# Side-chain replacements in a minibinder against a CBM35 protein

The target is a carbohydrate-binding protein with a CBM35 domain, from Actinomycetes.

Target sequence: MHAADPANIRVGARVIECPTCVDGSRVGYIGGPNTLAVRVTGVPQAGERTLTVVYETEQPRTLKLAVDDGPVRELTLAGARSWLIPARTSVRLRLPKGACWIRFFNDTGSAPDINTVTVS

Starting binder sequence: DRLRFAAVEIVVRDAEAAFRAFGLSDAEIAKVRRFRLLDGRPAYLYQEDGEIRLFYLTKDGLFVAYRAERRR

Structure prediction before any mutation:
Amino acid sequence: MHAADPANIRVGARVIECPTCVDGSRVGYIGGPNTLAVRVTGVPQAGERTLTVVYETEQPRTLKLAVDDGPVRELTLAGARSWLIPARTSVRLRLPKGACWIRFFNDTGSAPDINTVTVS
Amino acid sequence: DRLRFAAVEIVVRDAEAAFRAFGLSDAEIAKVRRFRLLDGRPAYLYQEDGEIRLFYLTKDGLFVAYRAERRR
Repeated sequence: MHAADPANIRVGARVIECPTCVDGSRVGYIGGPNTLAVRVTGVPQAGERTLTVVYETEQPRTLKLAVDDGPVRELTLAGARSWLIPARTSVRLRLPKGACWIRFFNDTGSAPDINTVTVS
Repeated sequence: DRLRFAAVEIVVRDAEAAFRAFGLSDAEIAKVRRFRLLDGRPAYLYQEDGEIRLFYLTKDGLFVAYRAERRR
């Protein structure tokens, strides 16, 4: 799914142009007070699933994430060290059956820009 | 993440020919990074000293070049 999907909630984060991204856009300016919540639906059973994030960053940045009000995971992401070369990372997360929010943030700094988020 | 893009279509099918048509020197070509777009198409990035040049094939097999500059 696209991070820029209108079903998702941005607080201060912005949709920006990205010619190397799916549909030509991504969500940037995540960090400090700025956050992104991605809507995940259709989870058939509660359990561990793989979350794959396609992201872009020129310098290594920390991405924090949580499922709903659950525990925060912290990822240090170096990517390809370019705002134009997409990178992927995967993390195992416990998801509830049905729907949830996956919140992306970094309260102490800047996070990478996010193009897509996939649950598998 | 503050980039301004300008696209130029280049009528060639060869990556090195596209680099030279866009004015890259041999030294600059040596610094080009190869990667793939998310749909698998080859793409190429030159990024030095605030100069950004992005090249990738269209689905018709012709190169598009993007020039990008950081905003002030």

All structures and binding effects described here are computed, and would have to be confirmed by experiment.

## 1. Mutant L38R

L38R puts a positive charge at Leu38, in a binder loop. The starting design has no reliably predicted placement on the target, so its contacts are unknown. The mutant is inferior by the score and is discarded. It cannot be placed either, leaving no structural explanation.

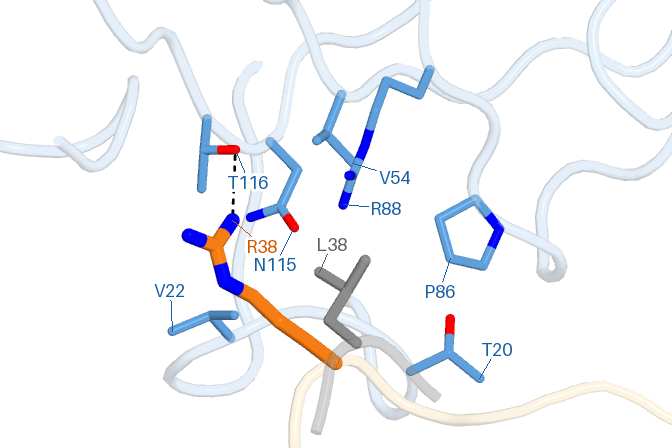
L38R near target Val22, Val54, Pro86 and Arg88, with the old side chain gray, the new one orange and target residues blue. The close-ups each come from a single predicted structure, whose polar contacts are dashed; some don't hold up in repeat predictions, and the text doesn't count them.

## 2. Mutant F5S, F35A, L38M

These replacements remove aromatic rings from binder strands 1 and 2 and put methionine at position 38. None of the original residues has known partners. The modelled interaction gets weaker, and the parent sequence is retained. Placement remains uncertain; lost hydrophobic surface is a possible cause.

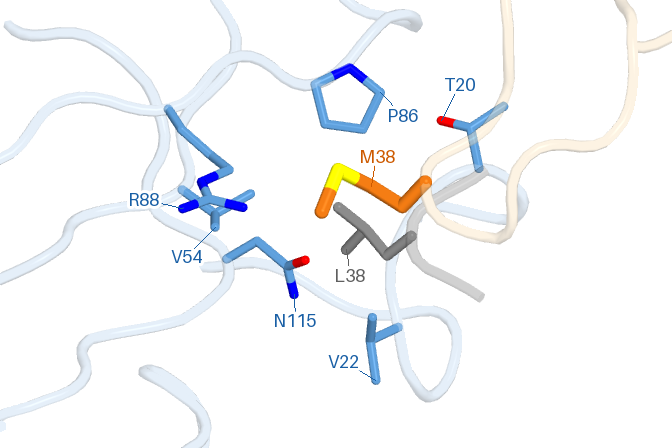
L38M with target Thr20, Val22, Val54 and Pro86.

## 3. Mutant D1E

D1E lengthens the binder's N-terminal Asp1, whose contacts are undefined, while preserving its charge. The score is essentially unchanged, and the replacement is not adopted. The extra methylene does not settle the binder on a site.

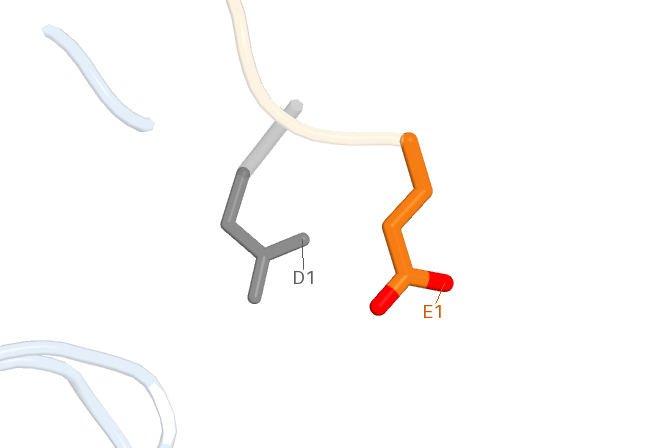
D1E, with the old binder superimposed on the new pose and no target residue near enough to draw.

## 4. Mutant R2Y

Binder Arg2, also without assignable contacts, becomes a neutral, aromatic tyrosine. This mutant scores about level with the parent sequence, which stays in place. Tyrosine alone is not enough to define a binding mode.

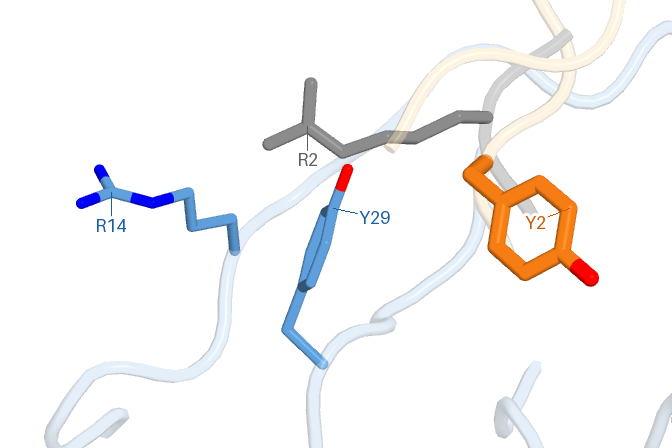
R2Y with target Arg14 and Tyr29.

## 5. Mutant D1W

D1W exchanges the small acidic Asp1 of the still unplaced binder for a bulky indole. By the score, the result is inferior, so Asp1 remains. No trustworthy interface emerges to show why.

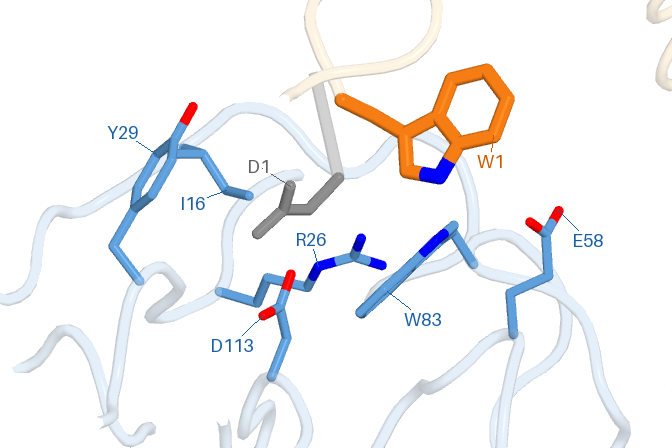
D1W with target Ile16, Arg26, Tyr29 and Trp83.

## 6. Mutant R2Y, L3F, V12T, Y56I

R2Y returns alongside L3F in strand 1, V12T in a loop and Y56I in strand 4, all binder positions with no established contacts. The modelled interaction gets stronger, and this mutant becomes the parent sequence.

The binder now has a credible placement. Its Tyr2 rests against target Ile16 and its Phe3 against target Trp83. Binder Ile56 grazes target Pro19 and Thr20, while Thr12 has no persistent partner. Aromatic packing near the N-terminus may anchor the complex. Since R2Y alone was neutral, at least one other replacement is needed, but which one is unresolved.

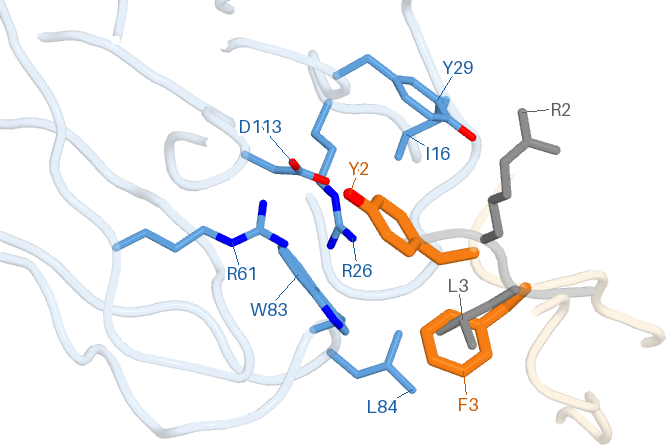
R2Y and L3F with target Ile16, Tyr29, Trp83 and Leu84.

## 7. Mutant L38V

L38V shortens binder Leu38, which lies against target Val22 and Val54. The mutant proves superior by the score and is carried forward. Val38 keeps both partners and also meets target Pro86. A compact, β-branched side chain probably fits this nonpolar patch better than leucine does.

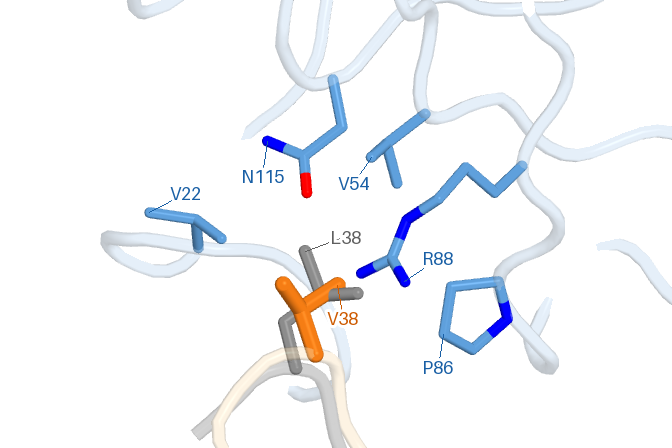
L38V with target Val22, Val54 and Pro86.

## 8. Mutant E51R, A68V

E51R reverses a charge in binder strand 4, and A68V enlarges a side chain in strand 5. Neither original residue consistently touches the target. The pair strengthens the modelled interaction, and both enter the parent sequence.

Arg51 makes no lasting contact, and Val68 only brushes target Leu84. Meanwhile, binder Gln47 loses its hydrogen bond to target Glu58, and binder Ile52 and Leu54 lose their packing against target Leu84 and Pro19, respectively. These contacts do not readily explain the gain.

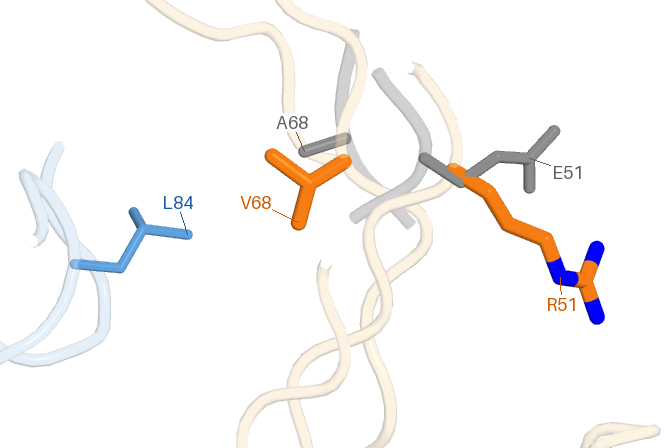
A68V and E51R, shown with target Leu84.

## 9. Mutant V38L

V38L restores leucine at binder position 38, where valine currently contacts target Val22 and Val54. The reversion is inferior by the score, and Val38 is kept.

Leucine touches the same two valines. Binder Gln47 regains its hydrogen bond to target Glu58, but binder Ile56 loses packing against target Thr20. The longer side chain may shift the binder's seating. Valine is thus preferred to leucine in two sequence backgrounds.

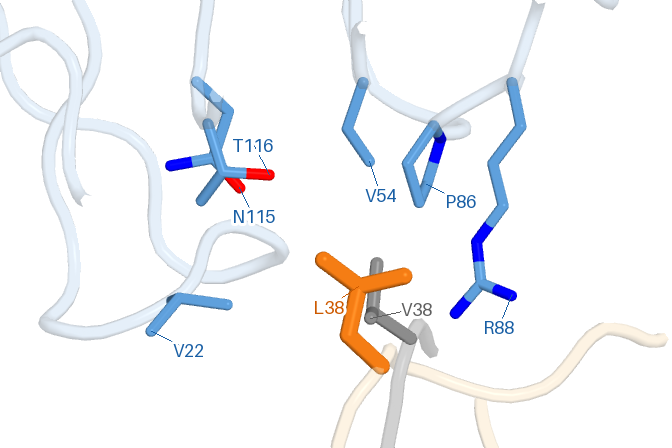
V38L with target Val22, Val54, Pro86 and Arg88.

## 10. Mutant F5R, R33I, L37H, R72F

Of the binder residues replaced, Phe5 covers target Glu17, Pro19 and Leu84. In strand 2, Arg33 hydrogen-bonds to the backbone of target Ala80 and lies along Ile85, while Leu37 meets target Thr20. The terminal Arg72 has no regular contact. The modelled interaction becomes much weaker, and the mutant is rejected.

Arg5 forms a salt bridge with target Glu17 and keeps Pro19, but gives up Leu84. Ile33 loses the hydrogen bond and scarcely reaches target Ile85. His37 contacts target Thr20 and Cys21 and hydrogen-bonds to the backbone of Pro19 and Cys21, while binder Phe72 stays unengaged. Binder Val38 adds a backbone hydrogen bond with target Thr20 and packing against Cys21 and Pro86. The new polar contacts apparently fail to repay what is lost, perhaps because burying polar groups carries a desolvation cost.

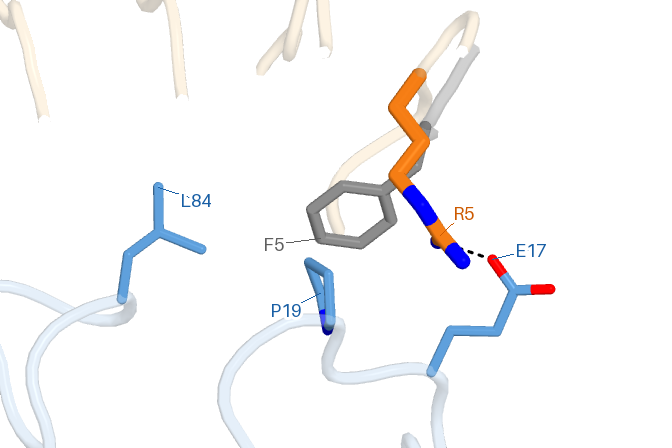
F5R with target Glu17, Pro19 and Leu84.

## 11. Mutant Y2F, R33Y, L37F

Y2F removes the hydroxyl of binder Tyr2, which now sits against target Tyr29 and Trp83 and hydrogen-bonds to Asp113. R33Y alters the partner of target Ala80 and Ile85, and L37F a partner of target Thr20. The score marks this mutant as far inferior, and nothing is retained.

Phe2 has no stable contact, suggesting that the hydroxyl helps hold the ring in place. Tyr33 still touches target Ile85 but lacks the bond to Ala80. Phe37 spreads over target Pro19, Thr20 and Cys21, and binder Val38 trades target Val54 for Pro86. The lost hydrogen bonds are plausible causes, although neither is tested alone.

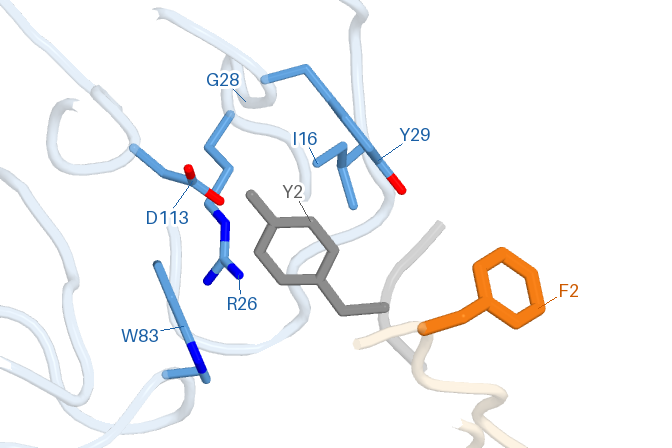
Y2F with target Arg26, Tyr29, Trp83 and Asp113.

## 12. Mutant Y2F, F3Y, L54F, R70L

Y2F again alters the partner of target Tyr29, Trp83 and Asp113. The other binder residues replaced are Phe3, against target Trp83 and Leu84; Leu54, against target Thr20; and Arg70, salt-bridged to target Glu58. A large weakening of the modelled interaction follows, so the parent sequence stands.

The binder can no longer be positioned with confidence. Removing both a hydroxyl and a paired charge may be responsible, though added bulk at positions 3 and 54 could contribute.

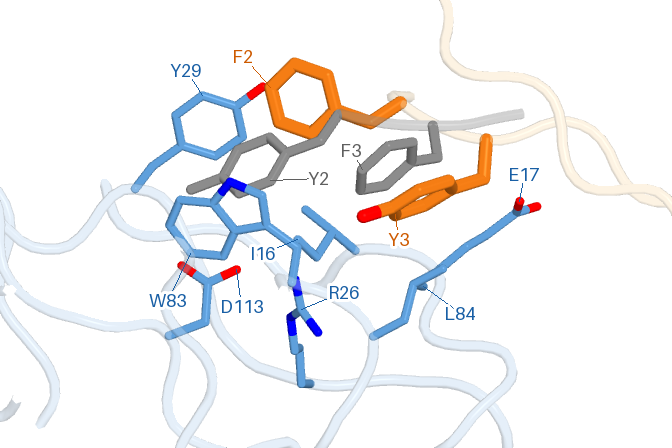
Y2F and F3Y with target Tyr29, Trp83, Leu84 and Asp113.

## 13. Mutant L45W

L45W enlarges Leu45 in binder strand 3, which nestles against target Leu84 and Ile85. The mutant is greatly inferior by the score and is dropped. This single replacement leaves the binding mode undefined, probably because the indole is too large for the space leucine occupies.

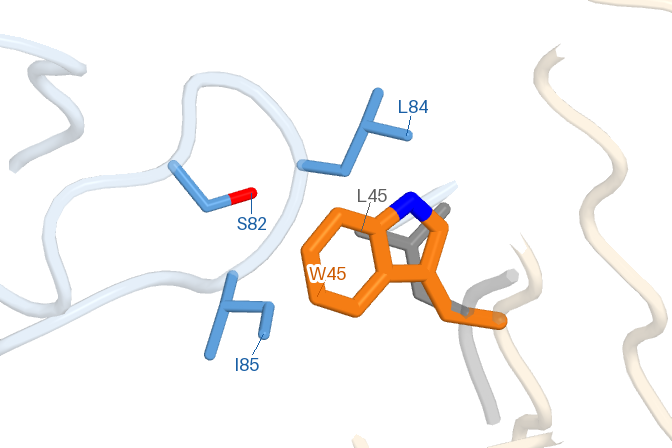
L45W with target Ser82, Leu84 and Ile85.

## 14. Mutant R36H, Q47K

Both replacements affect marginal contacts: binder Arg36 skims target Pro86, and binder Gln47 just reaches target Glu58 and Ser82. The modelled interaction holds roughly steady, and neither is adopted.

His36 remains at the edge of target Pro86. Lys47 gains a salt bridge with target Glu58, while binder Leu45 loses target Leu84. These effects may cancel, or the bridge may add little because binder Arg70 already pairs with that glutamate.

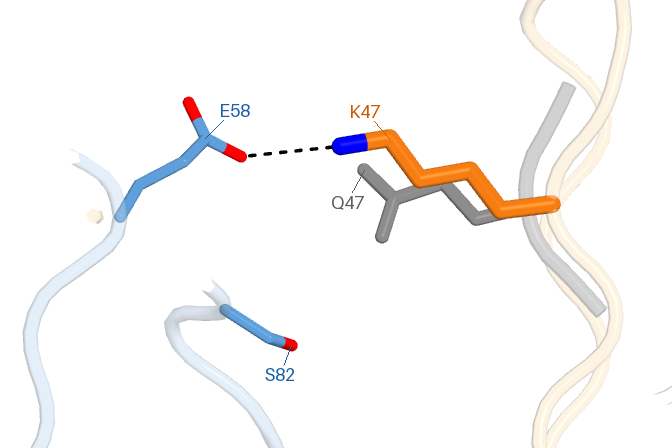
Q47K with target Glu58 and Ser82.

## 15. Mutant Q47F, Y66E

Q47F makes binder Gln47, lightly touching target Glu58 and Ser82, aromatic. Y66E puts an acid in strand 5, where binder Tyr66 leans on target Pro19. The combination scores as far inferior to the parent sequence and is set aside.

Phe47 hardly touches target Glu58, and Glu66 finds no consistent partner. Binder Ile56 loses target Thr20, although binder Val38 and Leu54 gain target Pro86 and Pro19, respectively. Aromatic rings pair well with proline, so losing Tyr66 is a reasonable explanation, but Q47F cannot be excluded.

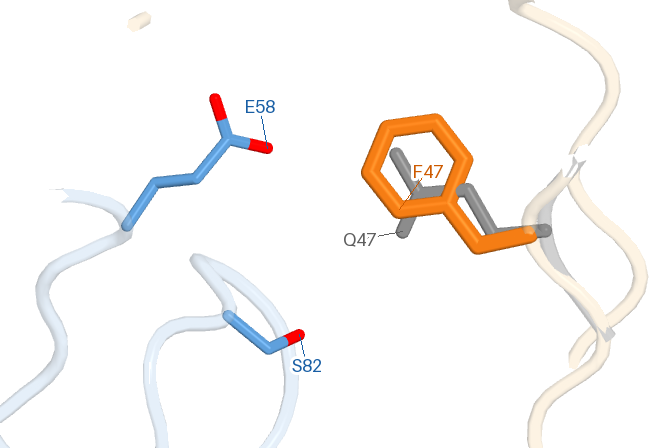
Q47F with target Glu58 and Ser82.

## 16. Mutant F3I, V11E, R53A

F3I replaces binder Phe3, which contacts target Trp83 and Leu84. Binder Val11, in a loop, and Arg53, in strand 4, have no sustained target contacts. The modelled interaction grows stronger, and all three replacements join the parent sequence.

Ile3 keeps only target Leu84, while Glu11 and Ala53 remain off the interface. Nearby, binder Asp1 gains a salt bridge with target Arg14, and binder Tyr2 gains hydrogen bonds to target Arg26 and, through its own backbone, to target Tyr29. The smaller residue at position 3 may let the N-terminus settle more closely, though the binder's more negative charge could also matter.

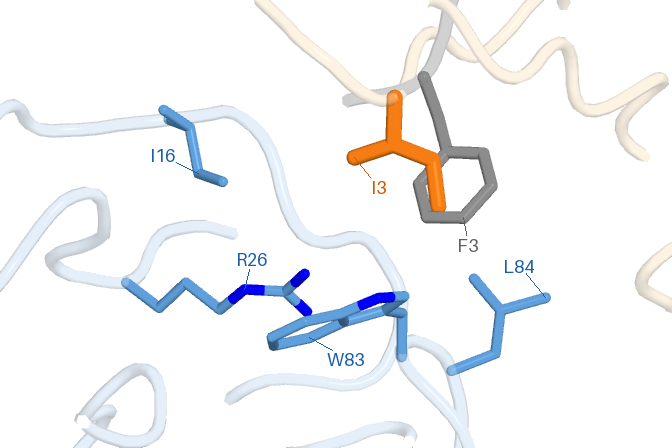
F3I with target Ile16, Arg26, Trp83 and Leu84.

## 17. Mutant F35D

F35D puts aspartate in binder strand 2, where Phe35 spans target Thr20, Ile85 and Pro86. The modelled interaction weakens sharply, and Phe35 is retained. No dependable placement survives, most likely because a short, charged side chain cannot replace a ring on this largely nonpolar surface.

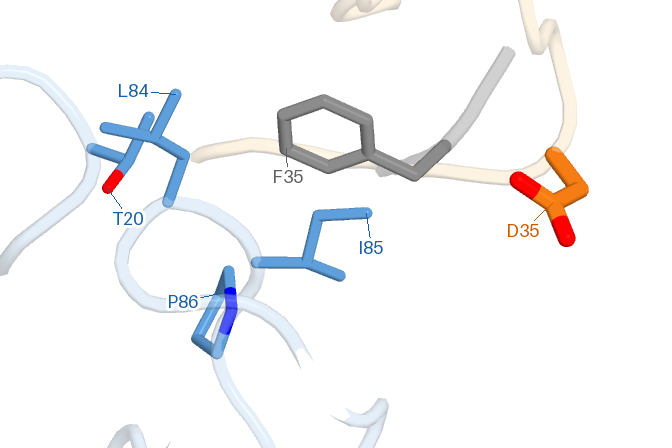
F35D superimposed on the earlier design's pose, with target Thr20, Leu84, Ile85 and Pro86.

## The final design and the target's preferences

The best design is mutant 16, which carries R2Y, L3I, V11E, V12T, L38V, E51R, R53A, Y56I and A68V relative to the start. It is far superior to that sequence by the score, and its interface is confidently predicted.

Final binder sequence: DYIRFAAVEIETRDAEAAFRAFGLSDAEIAKVRRFRLVDGRPAYLYQEDGRIALFILTKDGLFVAYRVERRR

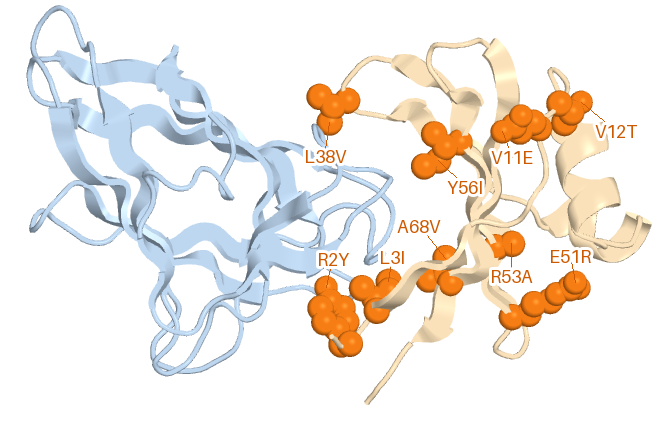
The final complex, with the target pale blue, the binder pale orange and side chains that differ from the start as orange spheres.

The predictions favor a hydrophobic sheet face covering two target loops. Binder Ile3, Leu45 and Val68 meet the loop bearing target Leu84 and Ile85, while binder Leu37, Leu54, Ile56 and Tyr66 meet the one bearing target Pro19 and Thr20. The aromatic binder residues Phe5 and Phe35 bridge both. Single replacements give the firmest guidance: valine over leucine at 38, leucine over tryptophan at 45, and phenylalanine over aspartate at 35.

Around this face, the models favor specific polar partners, although the evidence comes from contacts and combined replacements. Binder Tyr2 supplies a ring for target Ile16, Tyr29 and Trp83 and hydrogen bonds for Arg26 and Asp113. Binder Asp1 pairs with target Arg14, binder Arg33 with the backbone of target Ala80, and binder Arg70 with target Glu58. The predictions argue against removing these polar groups, placing charges in the hydrophobic face or oversizing its side chains, even when a replacement brings new contacts of its own.